An asparagine on one of the target's helices sits in the middle of this site, where the starting nanobody reaches it with both CDR1 and CDR3. The target is the gamma subunit of 2-oxoglutarate ferredoxin oxidoreductase from Eubacteriales. All structures and binding changes here come from computer prediction, and none has been measured in the lab.

Target sequence: MLKEFRLSGTGGQGIILAAILLAEGATRQGLNVVQTQSYGPEARGGASKAEVKISDEPIDYPKVEMPELLLALSQEAYDKYHNSVQERGIIIVDEDLVPHTVNTNCQLFKIPFTRLAKENIGKEIVTNIVALGAIAALTKELDSTSILEALQQRIPSHLLDINLDAYNLGYKQGVQAYAQSQTFTRLEQNSQ

Starting nanobody: EVQLVESGGGLVQAGGSLRLSCAASGRTFLLNWMGWFRQAPGKERTFVARIDLVLGSTYYADSVKGRFTISRDNAKNTVYLQMNSLKPEDTAIYYCAAGWEITPKFYKEYWGQGTQVTVSS

The two are predicted to dock like this:
């Protein structure tokens, strides 16, 4: 098993922290993990990324070329990266911040991460953790216990409750989105 | 900081019906389940019915299957327990419960104050 993730957005959206938590969760599961991120000019160019590989075998090549899953928290990140997702891969976008998407063979999930963080949690800064919860719900190889233990270890105790709420909200949204996609897929298959 | 308020309890003759309501308020956007539990005099609290708030799946204790129906009104953050063909054995305090659970280690539960249901023969 090998799974490759690209998390992307603009500077200040906490993409690197979300990727670190994903990677640490996978490590706690006993998987082999590589986590990388972009520095410098790409952050100034309006799109930044962080990447994670997970595998039950040693990882010899750290670079993610064609991820199975793309998270895009900005239109610029979507525009830059949507073409590099594997065929039949997953693309998750912020519904409000990525208003324009193209037709694709990928499974596209539109979730209003920033709006959920602002309106339900009250803190836009946890948008990345809402997104992380949705990624976990949409990725059967990831264990939420392991990711939440990593979050508990890394986040200061006085901020843990708000981040746990954010993760839970994102996870709930991801479960709902997956269920809706299964219904749509079954209808398409049955219409042959 | 979720509050649950039950209503609809009372006295009813065996074979009769009652509908319980539970209204949730506060930070309800986090909830992923709601349900009903009951405690008969001198007994431990037992499960009655649960509804998954994300997927809509319903679950029932064997003792109430076919007689009780749990349902929800999403617009009002309210669940209902329709209780038909009531028996004296259904006499209990009925508690609304709600919560969220991601894993067995990461969860929260909230409980109402309970409403009395008495089924006379």
């Amino acid at each position: 098993m090998l799974k490759e993730f690209r998390l992307s957005g603009t500077g200040g959206q906490g993409i690197i922290l979300a990727a670190i938590l994903l990677a640490e969760g996978a490590t706690r599961q006993g998987l082999n993990v590589v986590q990388t991120q972009s520095y410098g000019p790409e952050a100034r160019g309006g799109a930044s990324k962080a990447e994670v590989k997970i595998s039950d075998e040693p990882i010899d090549y750290p670079k993610v070329e064609m991820p199975e899953l793309l998270l895009a928290l900005s239109q610029e990140a979507y525009d830059k990266y949507h073409n590099s997702v594997q065929e039949r891969g997953i693309i998750i976008v912020d519904e409000d911040l990525v208003p324009h998407t193209v037709n694709t063979n990928c499974q596209l999930f539109k979730i209003p991460f920033t709006r959920l963080a602002k309106e339900n949690i009250g803190k836009e800064i946890v948008t990345n953790i809402v997104a992380l919860g949705a990624i976990a719900a949409l990725t059967k190889e990831l264990d939420s216990t392991s990711i939440l233990e990593a979050l508990q270890q890394r986040i200061p105790s006085h901020l843990l409750d708000i981040n746990l709420d954010a993760y839970n909200l994102g996870y709930k949204q991801g479960v709902q989105a997956y269920a809706q996609s299964q219904t749509f897929t079954r209808l398409e298959q049955n219409s042959q | 900081e979720v509050q649950l308020v039950e209503s609809g309890g009372g006295l009813v003759q065996a074979g009769g019906s009652l509908r319980l309501s539970c209204a949730a308020s506060g930070r309800t956007f986090l909830l992923n389940w709601m349900g009903w539990f009951r405690q008969a005099p001198g007994k431990e609290r037992t499960f009655v019915a649960r509804i998954d708030l994300v997927l809509g799946s319903t679950y029932y204790a064997d003792s109430v299957k076919g007689r009780f129906t749990i349902s929800r009104d999403n617009a009002k953050n309210t669940v209902y327990l329709q209780m038909n063909s009531l028996k004296p054995e259904d006499t209990a305090i009925y508690y609304c419960a709600a919560g969220w659970e991601i894993t067995p280690k990461f969860y929260k539960e909230y409980w109402g104050q309970g409403t009395q249901v008495t089924v006379s023969s």

Numbering is sequential along each chain, not an antibody scheme. That asparagine is target Asn168, touched by binder Leu30, Trp100 and Ile102. CDR1 also meets target Asn120, Ile121, Asp165, Leu169 and Lys172. CDR2 covers Lys172, Val175 and Gln176, while CDR3 extends to the helix carrying Thr145, Leu148 and Glu149. Each mutant is made from the baseline, meaning the best design so far, and compared with it.

## Mutant 1

Binding to the target under Phe29Leu is predicted to improve. In CDR1, the phenylalanine lies against target Asn120, Ile121 and Leu169. Leucine lets go of Ile121 but keeps the others, along with the backbone hydrogen bond to Lys172. Binder Arg27 now touches Ile121 and hydrogen-bonds to its backbone, and binder Asn32 bonds to Asn168. The smaller side chain may let the loop settle closer. This becomes the baseline.

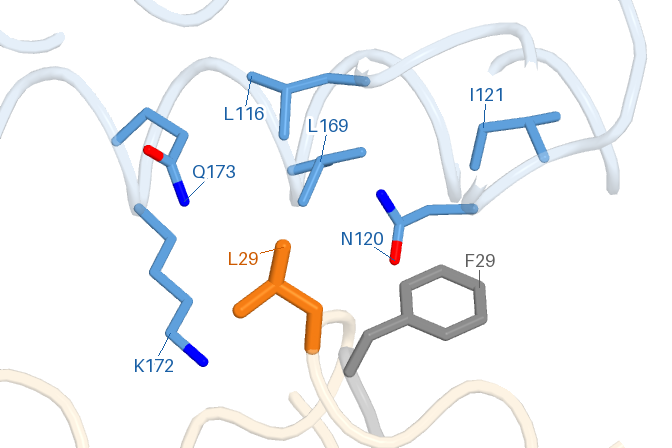
Phe29Leu near target Asn120, Ile121 and Leu169, with the old side chain gray, the new one orange and target residues blue. These views use one predicted model apiece and draw its polar contacts as dashes; the text goes by what most predictions agree on, which may be fewer bonds.

## Mutant 2

Following Leu30His, the modelled complex shows impaired binding. Histidine keeps leucine's contacts with target Asp165 and Leu169 and its backbone bond to Asn168, and binder Arg27 additionally touches Asn120. These contacts don't explain the drop. Leu30 stays.

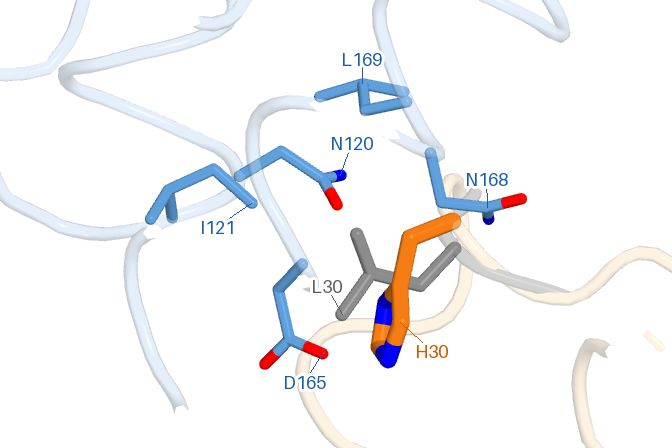
Leu30His beside target Asp165, Asn168 and Leu169.

## Mutant 3

With Leu31Phe/Thr103Ser applied, predicted binding is enhanced. Position 31 makes only a backbone bond to target Lys172, before and after. In CDR3, threonine merely rests against target Thr145, whereas serine hydrogen-bonds to it, a natural match between small hydroxyl side chains. Binder Phe106 also reaches Thr145, and the backbone of binder Leu53 bonds to Gln176. This comparison can't divide the credit, and both mutations carry forward.

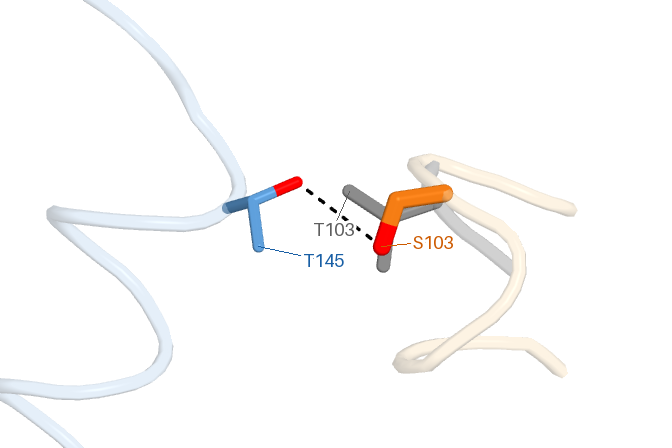
Thr103Ser next to target Thr145.

## Mutant 4

If the baseline is given Leu30Thr/Val54Leu, it is expected to bind less strongly. The shorter threonine loses target Leu169. In CDR2, leucine keeps Val175 and Gln176 but gives up valine's contact with Lys172 and its backbone bond to Gln176. Binder Arg27 gains a salt bridge to Asp161, yet its bond to Ile121 goes, as does binder Leu53's to Gln176. Both loops seem less well seated, and neither mutation is kept.

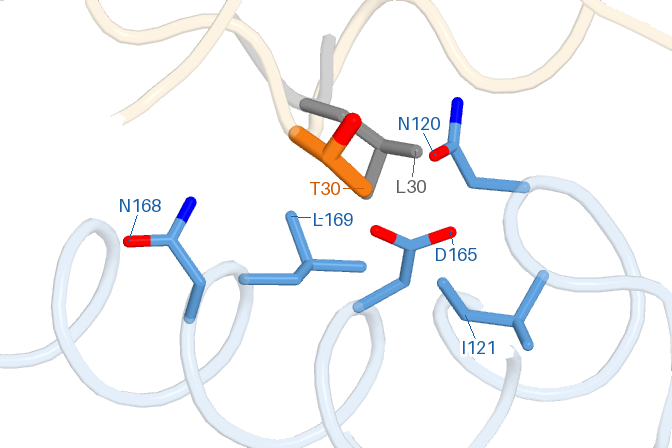
Leu30Thr near target Asp165, Asn168 and Leu169.

## Mutant 5

Carrying Leu29Asp/Ser57Thr, the binder is predicted to engage the target less readily. Aspartate hydrogen-bonds to target Asn120 but abandons Leu169, and the contacts of binder Arg27 with Ile121 and Asn32 with Asn168 disappear. Position 57 has no lasting target contact either way. A charge beside a hydrophobic patch is the likelier problem, though it isn't tested alone. The baseline stands.

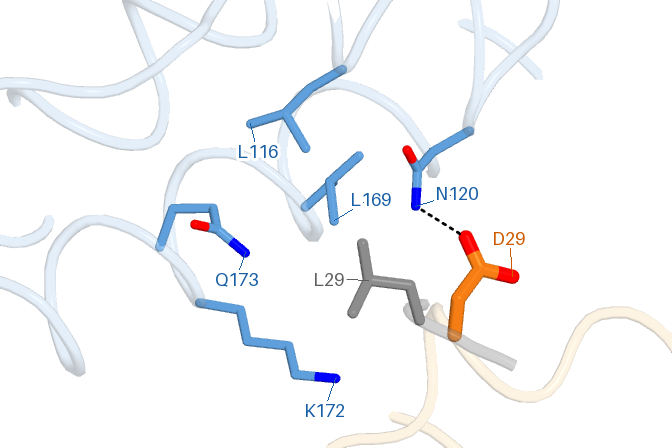
Leu29Asp near target Asn120, Leu169 and Lys172.

## Mutant 6

Binding under Phe31Leu/Ile102Pro is computed to be impaired. Position 31 retains its backbone bond to target Lys172. Proline keeps isoleucine's contact with Leu148 but trades Tyr171 for Asn168, and it would also constrain the CDR3 backbone. Binder Ser103 and Lys105 gain contacts around Thr145, while binder Leu53 and Val54 lose their backbone bonds to Gln176. Either mutation could be responsible, and both are dropped.

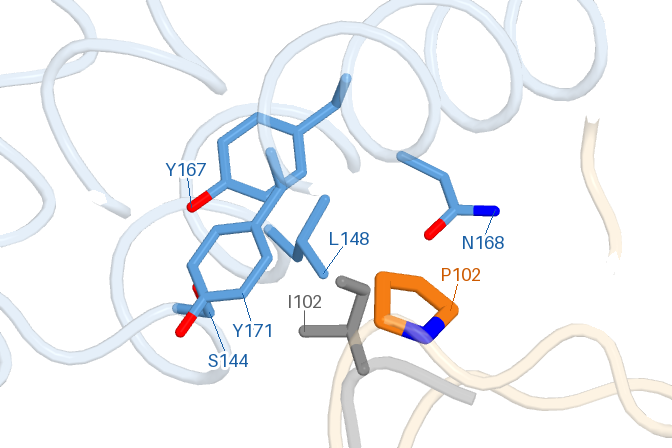
Ile102Pro among target Leu148, Asn168 and Tyr171.

## Mutant 7

Following Leu30His/Phe31Met/Asn32Ala/Leu53Gly, predicted binding is severely impaired. In the baseline, these positions supply hydrogen bonds to target Asn168, Lys172 and Gln176. The mutant can't be placed reliably on the target, so there are no new contacts to compare. Alanine can't make asparagine's side-chain bond and glycine may loosen CDR2, but the cause is unresolved. Nothing carries forward.

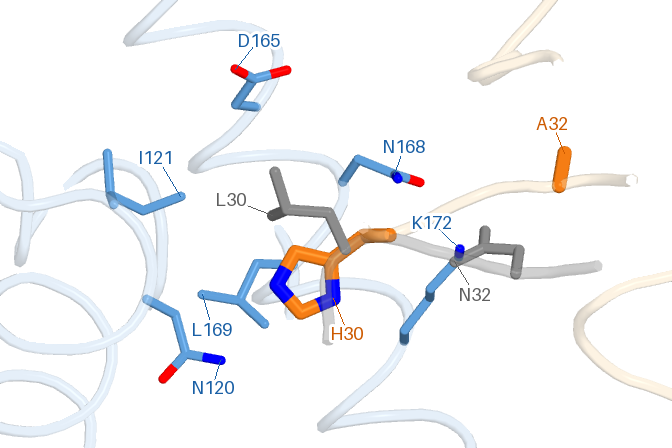
Leu30His and Asn32Ala with target Asp165, Asn168, Leu169 and Lys172.

## Mutant 8

With Leu29Tyr/Phe106Lys applied, modelled binding is greatly reduced. Again no trustworthy arrangement of the complex emerges. Baseline Leu29 touches target Asn120 and Leu169, while Phe106 lies across Thr145, Leu148, Glu149 and Leu164. Lysine would be a poor cover for those leucines, even with a glutamate nearby, but the tyrosine may contribute too. The baseline is unchanged.

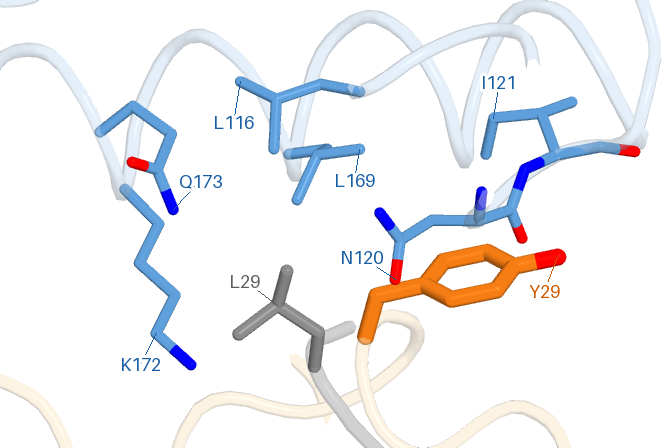
Leu29Tyr laid onto the baseline's pose, near target Asn120, Ile121 and Leu169.

## Mutant 9

If the binder takes Leu29Tyr/Leu55Glu/Glu101Met/Ile102Val, it is predicted to bind less strongly. Tyrosine keeps leucine's contacts and adds a bond to the backbone of target Asn120, but binder Arg27 loses Ile121. Glutamate only grazes Val175, a hydrophobic partner better suited to leucine. Valine at 102 keeps Tyr171 and swaps Leu148 for Asn168, while position 101 has no persistent contact before or after.

The set is discarded. Still, Tyr29 is compatible with a defined complex here, which points suspicion toward Phe106Lys in the previous mutant.

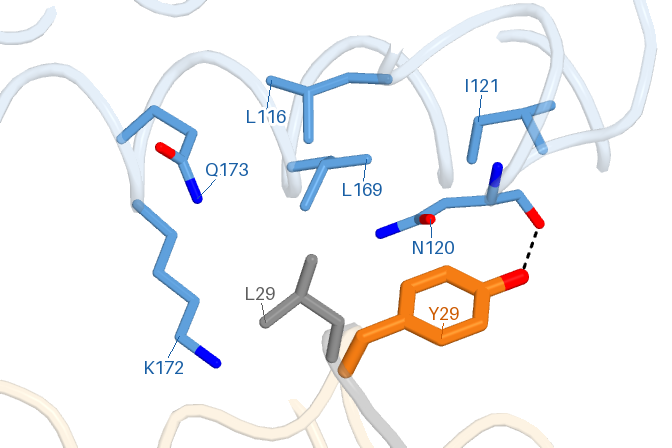
Leu29Tyr beside target Asn120, Ile121 and Leu169.

## Mutant 10

Carrying Leu29Ala/Leu30His/Tyr107Asn/Lys108Arg, the binder is expected to engage the target more readily. Alanine keeps target Asn120 and the backbone bond to Lys172 but leaves Leu169. Histidine now hydrogen-bonds to Asp165 and lies against Asn168 and Leu169, although the backbone bond to Asn168 is gone. Position 107 still has no stable contact. Arginine at 108 just brushes Asp161 and Leu164, where lysine formed salt bridges to Asp161 and Asp165.

Elsewhere, binder Arg27 reaches Ile162, while the hydrogen bonds from Arg27 to Ile121, Asn32 to Asn168 and Leu53 to Gln176 vanish. Leu30His alone was unfavorable, so context matters. Perhaps a smaller neighbor lets histidine find Asp165, but no single mutation can claim the gain. All four enter the baseline.

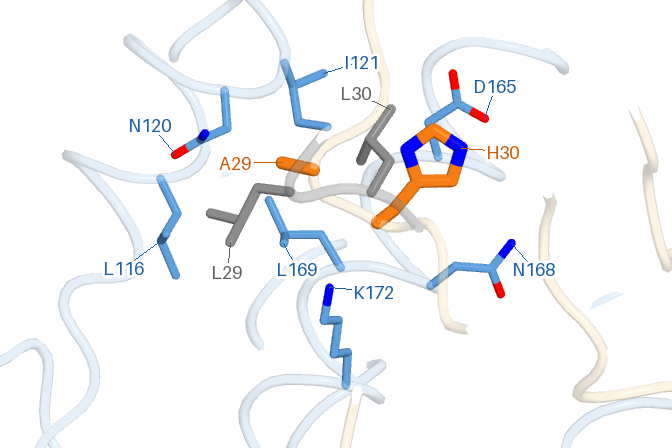
Leu30His and Leu29Ala facing target Asn120, Asp165, Asn168 and Leu169.

## Mutant 11

Binding under Phe31Leu is predicted to be sharply impaired. The backbone bond to target Lys172 survives, and the only loss is binder Val54's side-chain contact with Gln176, which hardly explains so large a drop. Since neither side chain at 31 touches the target, phenylalanine may work by supporting the binder's own loops. This also suggests that it contributed to mutant 3. Phe31 stays.

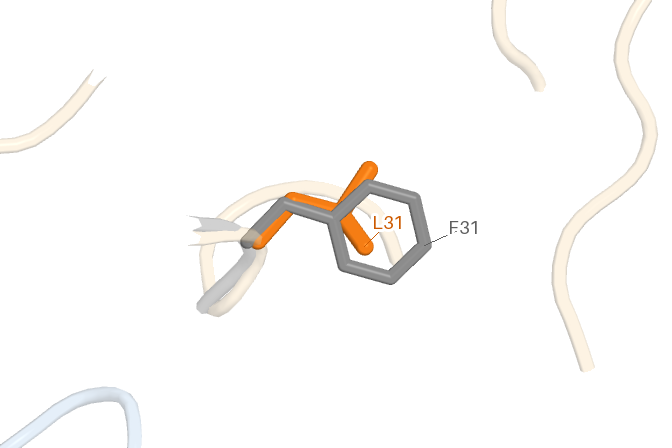
Phe31Leu, with no target residue close enough to draw.

## Mutant 12

Following Arg27Gly/Val54Thr/Ile102Phe/Phe106Thr, computed binding is much weaker, and the binder's position on the target becomes uncertain. Glycine can't replace arginine's salt bridge to target Asp165. Threonine at 54 brings a hydroxyl toward Val175, phenylalanine at 102 adds bulk by Asn168 and Tyr171, and threonine at 106 is probably too short to span Leu148, Gln152 and Leu164. Any of these could hurt, and none is kept.

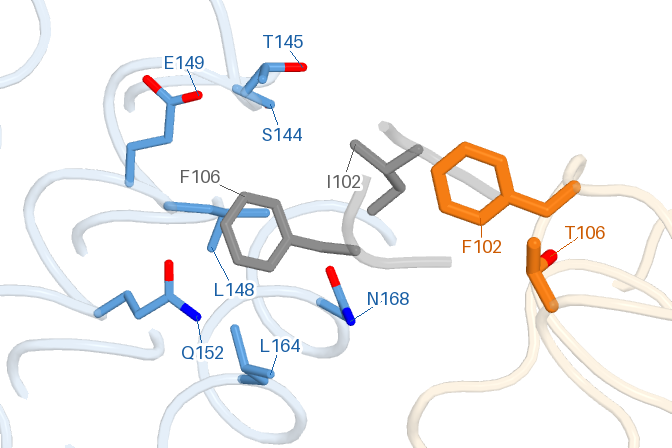
Ile102Phe and Phe106Thr laid onto the baseline's pose, near target Leu148, Gln152, Leu164 and Asn168.

## Mutant 13

With Trp100Thr applied, predicted binding is enhanced. Tryptophan's only target partner is Asn168, and threonine keeps that contact with far less bulk. Nothing new forms, and binder Val54 loses its side-chain contact with Gln176, so the contacts don't account for the gain. A small polar residue may simply fit beside the asparagine more easily. This is the new baseline.

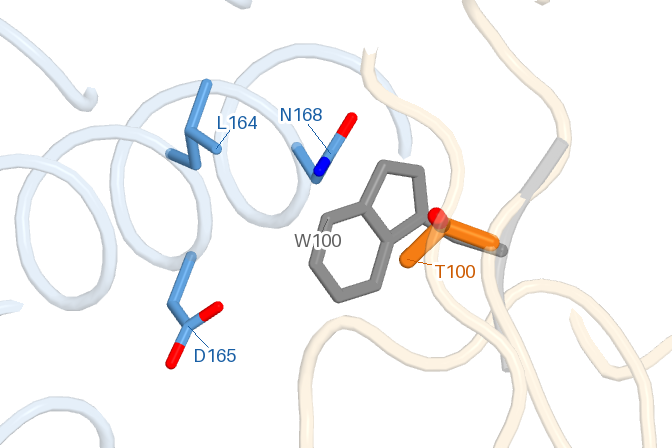
Trp100Thr near target Leu164, Asp165 and Asn168.

## Mutant 14

If Phe31Tyr is introduced, the binder is expected to bind far less strongly. The backbone bond to target Lys172 remains. Binder Val54 regains Gln176, while Arg27 loses Ile162 and Leu55 loses Val175. Those are modest shifts for such a drop. With leucine also unfavorable, the position seems to need phenylalanine's particular shape, without an added hydroxyl. Phe31 is retained.

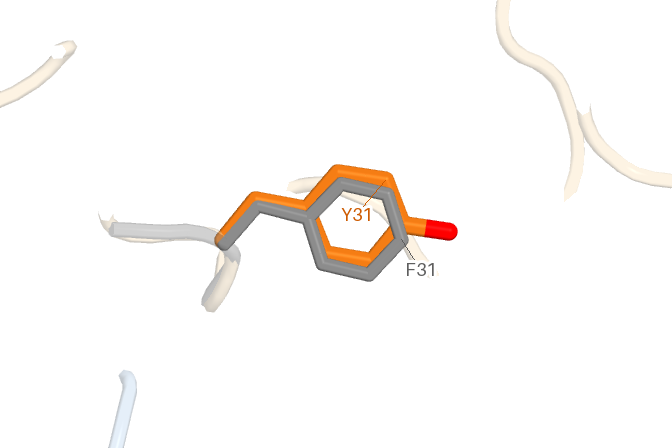
Phe31Tyr, with no target residue within drawing range.

## Mutant 15

Carrying Leu55Val/Phe106Tyr, the binder is predicted to engage the target less readily. The shorter valine no longer holds target Val175. Tyrosine keeps phenylalanine's contacts with Leu148, Glu149 and Leu164 and turns the one with Gln152 into a hydrogen bond. Lost hydrophobic contact may outweigh that bond, or the hydroxyl may carry its own cost. Both are dropped.

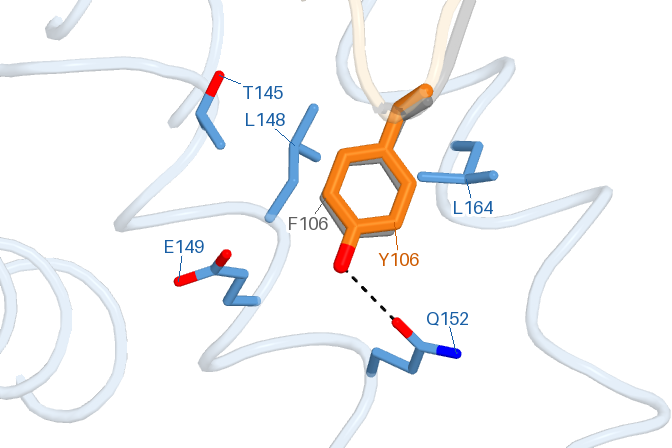
Phe106Tyr among target Leu148, Glu149, Gln152 and Leu164.

## Mutant 16

Binding under Val54Gln is modelled as impaired. Glutamine still touches target Lys172 and Val175 and adds a hydrogen bond to the Lys172 backbone. However, valine's backbone bond to Gln176 goes, and binder Leu55 loses Val175. Leucine at 54 also lost that bond, so longer side chains may displace CDR2. Val54 stays.

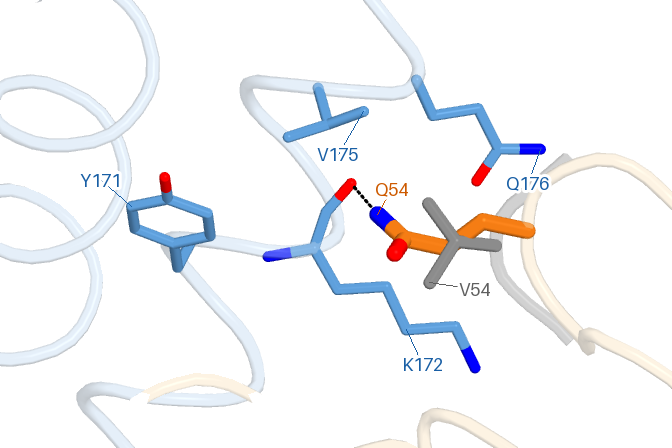
Val54Gln beside target Lys172, Val175 and Gln176.

## What the predictions favor

The best design is mutant 13, which is confidently placed and predicted to bind far better than the start. It carries Phe29Ala/Leu30His/Leu31Phe/Trp100Thr/Thr103Ser/Tyr107Asn/Lys108Arg.

Final nanobody: EVQLVESGGGLVQAGGSLRLSCAASGRTAHFNWMGWFRQAPGKERTFVARIDLVLGSTYYADSVKGRFTISRDNAKNTVYLQMNSLKPEDTAIYYCAAGTEISPKFNREYWGQGTQVTVSS

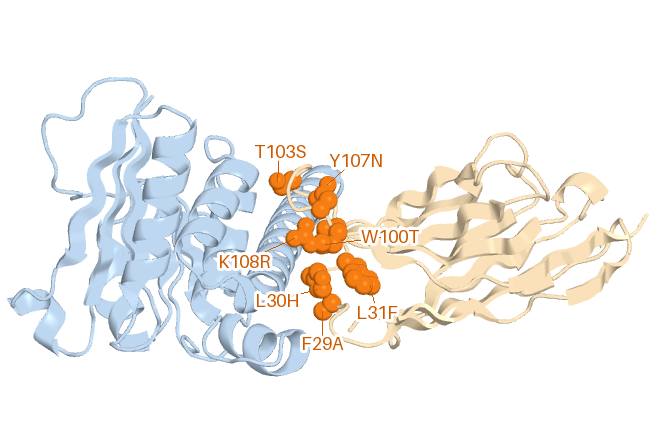
The whole final complex, with the target pale blue, the binder pale orange and side chains that differ from the start as orange spheres.

In CDR1, the predictions favor a modest nonpolar residue at 29 beside target Asn120 and Leu169, with Arg27 pairing with target Asp165. His30 also bonds to Asp165, but is favored only alongside its companion mutations. Position 31 strongly favors phenylalanine, even though only its backbone meets target Lys172.

In CDR2, compact Val54 and longer Leu55 suit the patch around target Val175 and preserve a backbone bond to Gln176. In CDR3, threonine is preferred to tryptophan at 100, beside target Asn168. The best design also has Ile102 against Tyr167, Asn168 and Tyr171, Ser103 bonding to Thr145, Lys105 pairing with Glu149, and Phe106 covering Leu148 and Leu164, though none of these is tested alone.

The clearest things to avoid are leucine or tyrosine at 31 and glutamine at 54. Combined mutants also argue, less firmly, against charges at 29, 55 or 106 and against shortening 55 or 106. An extra hydrogen bond is no guarantee of better predicted binding here, especially when it comes at the expense of hydrophobic or backbone contacts.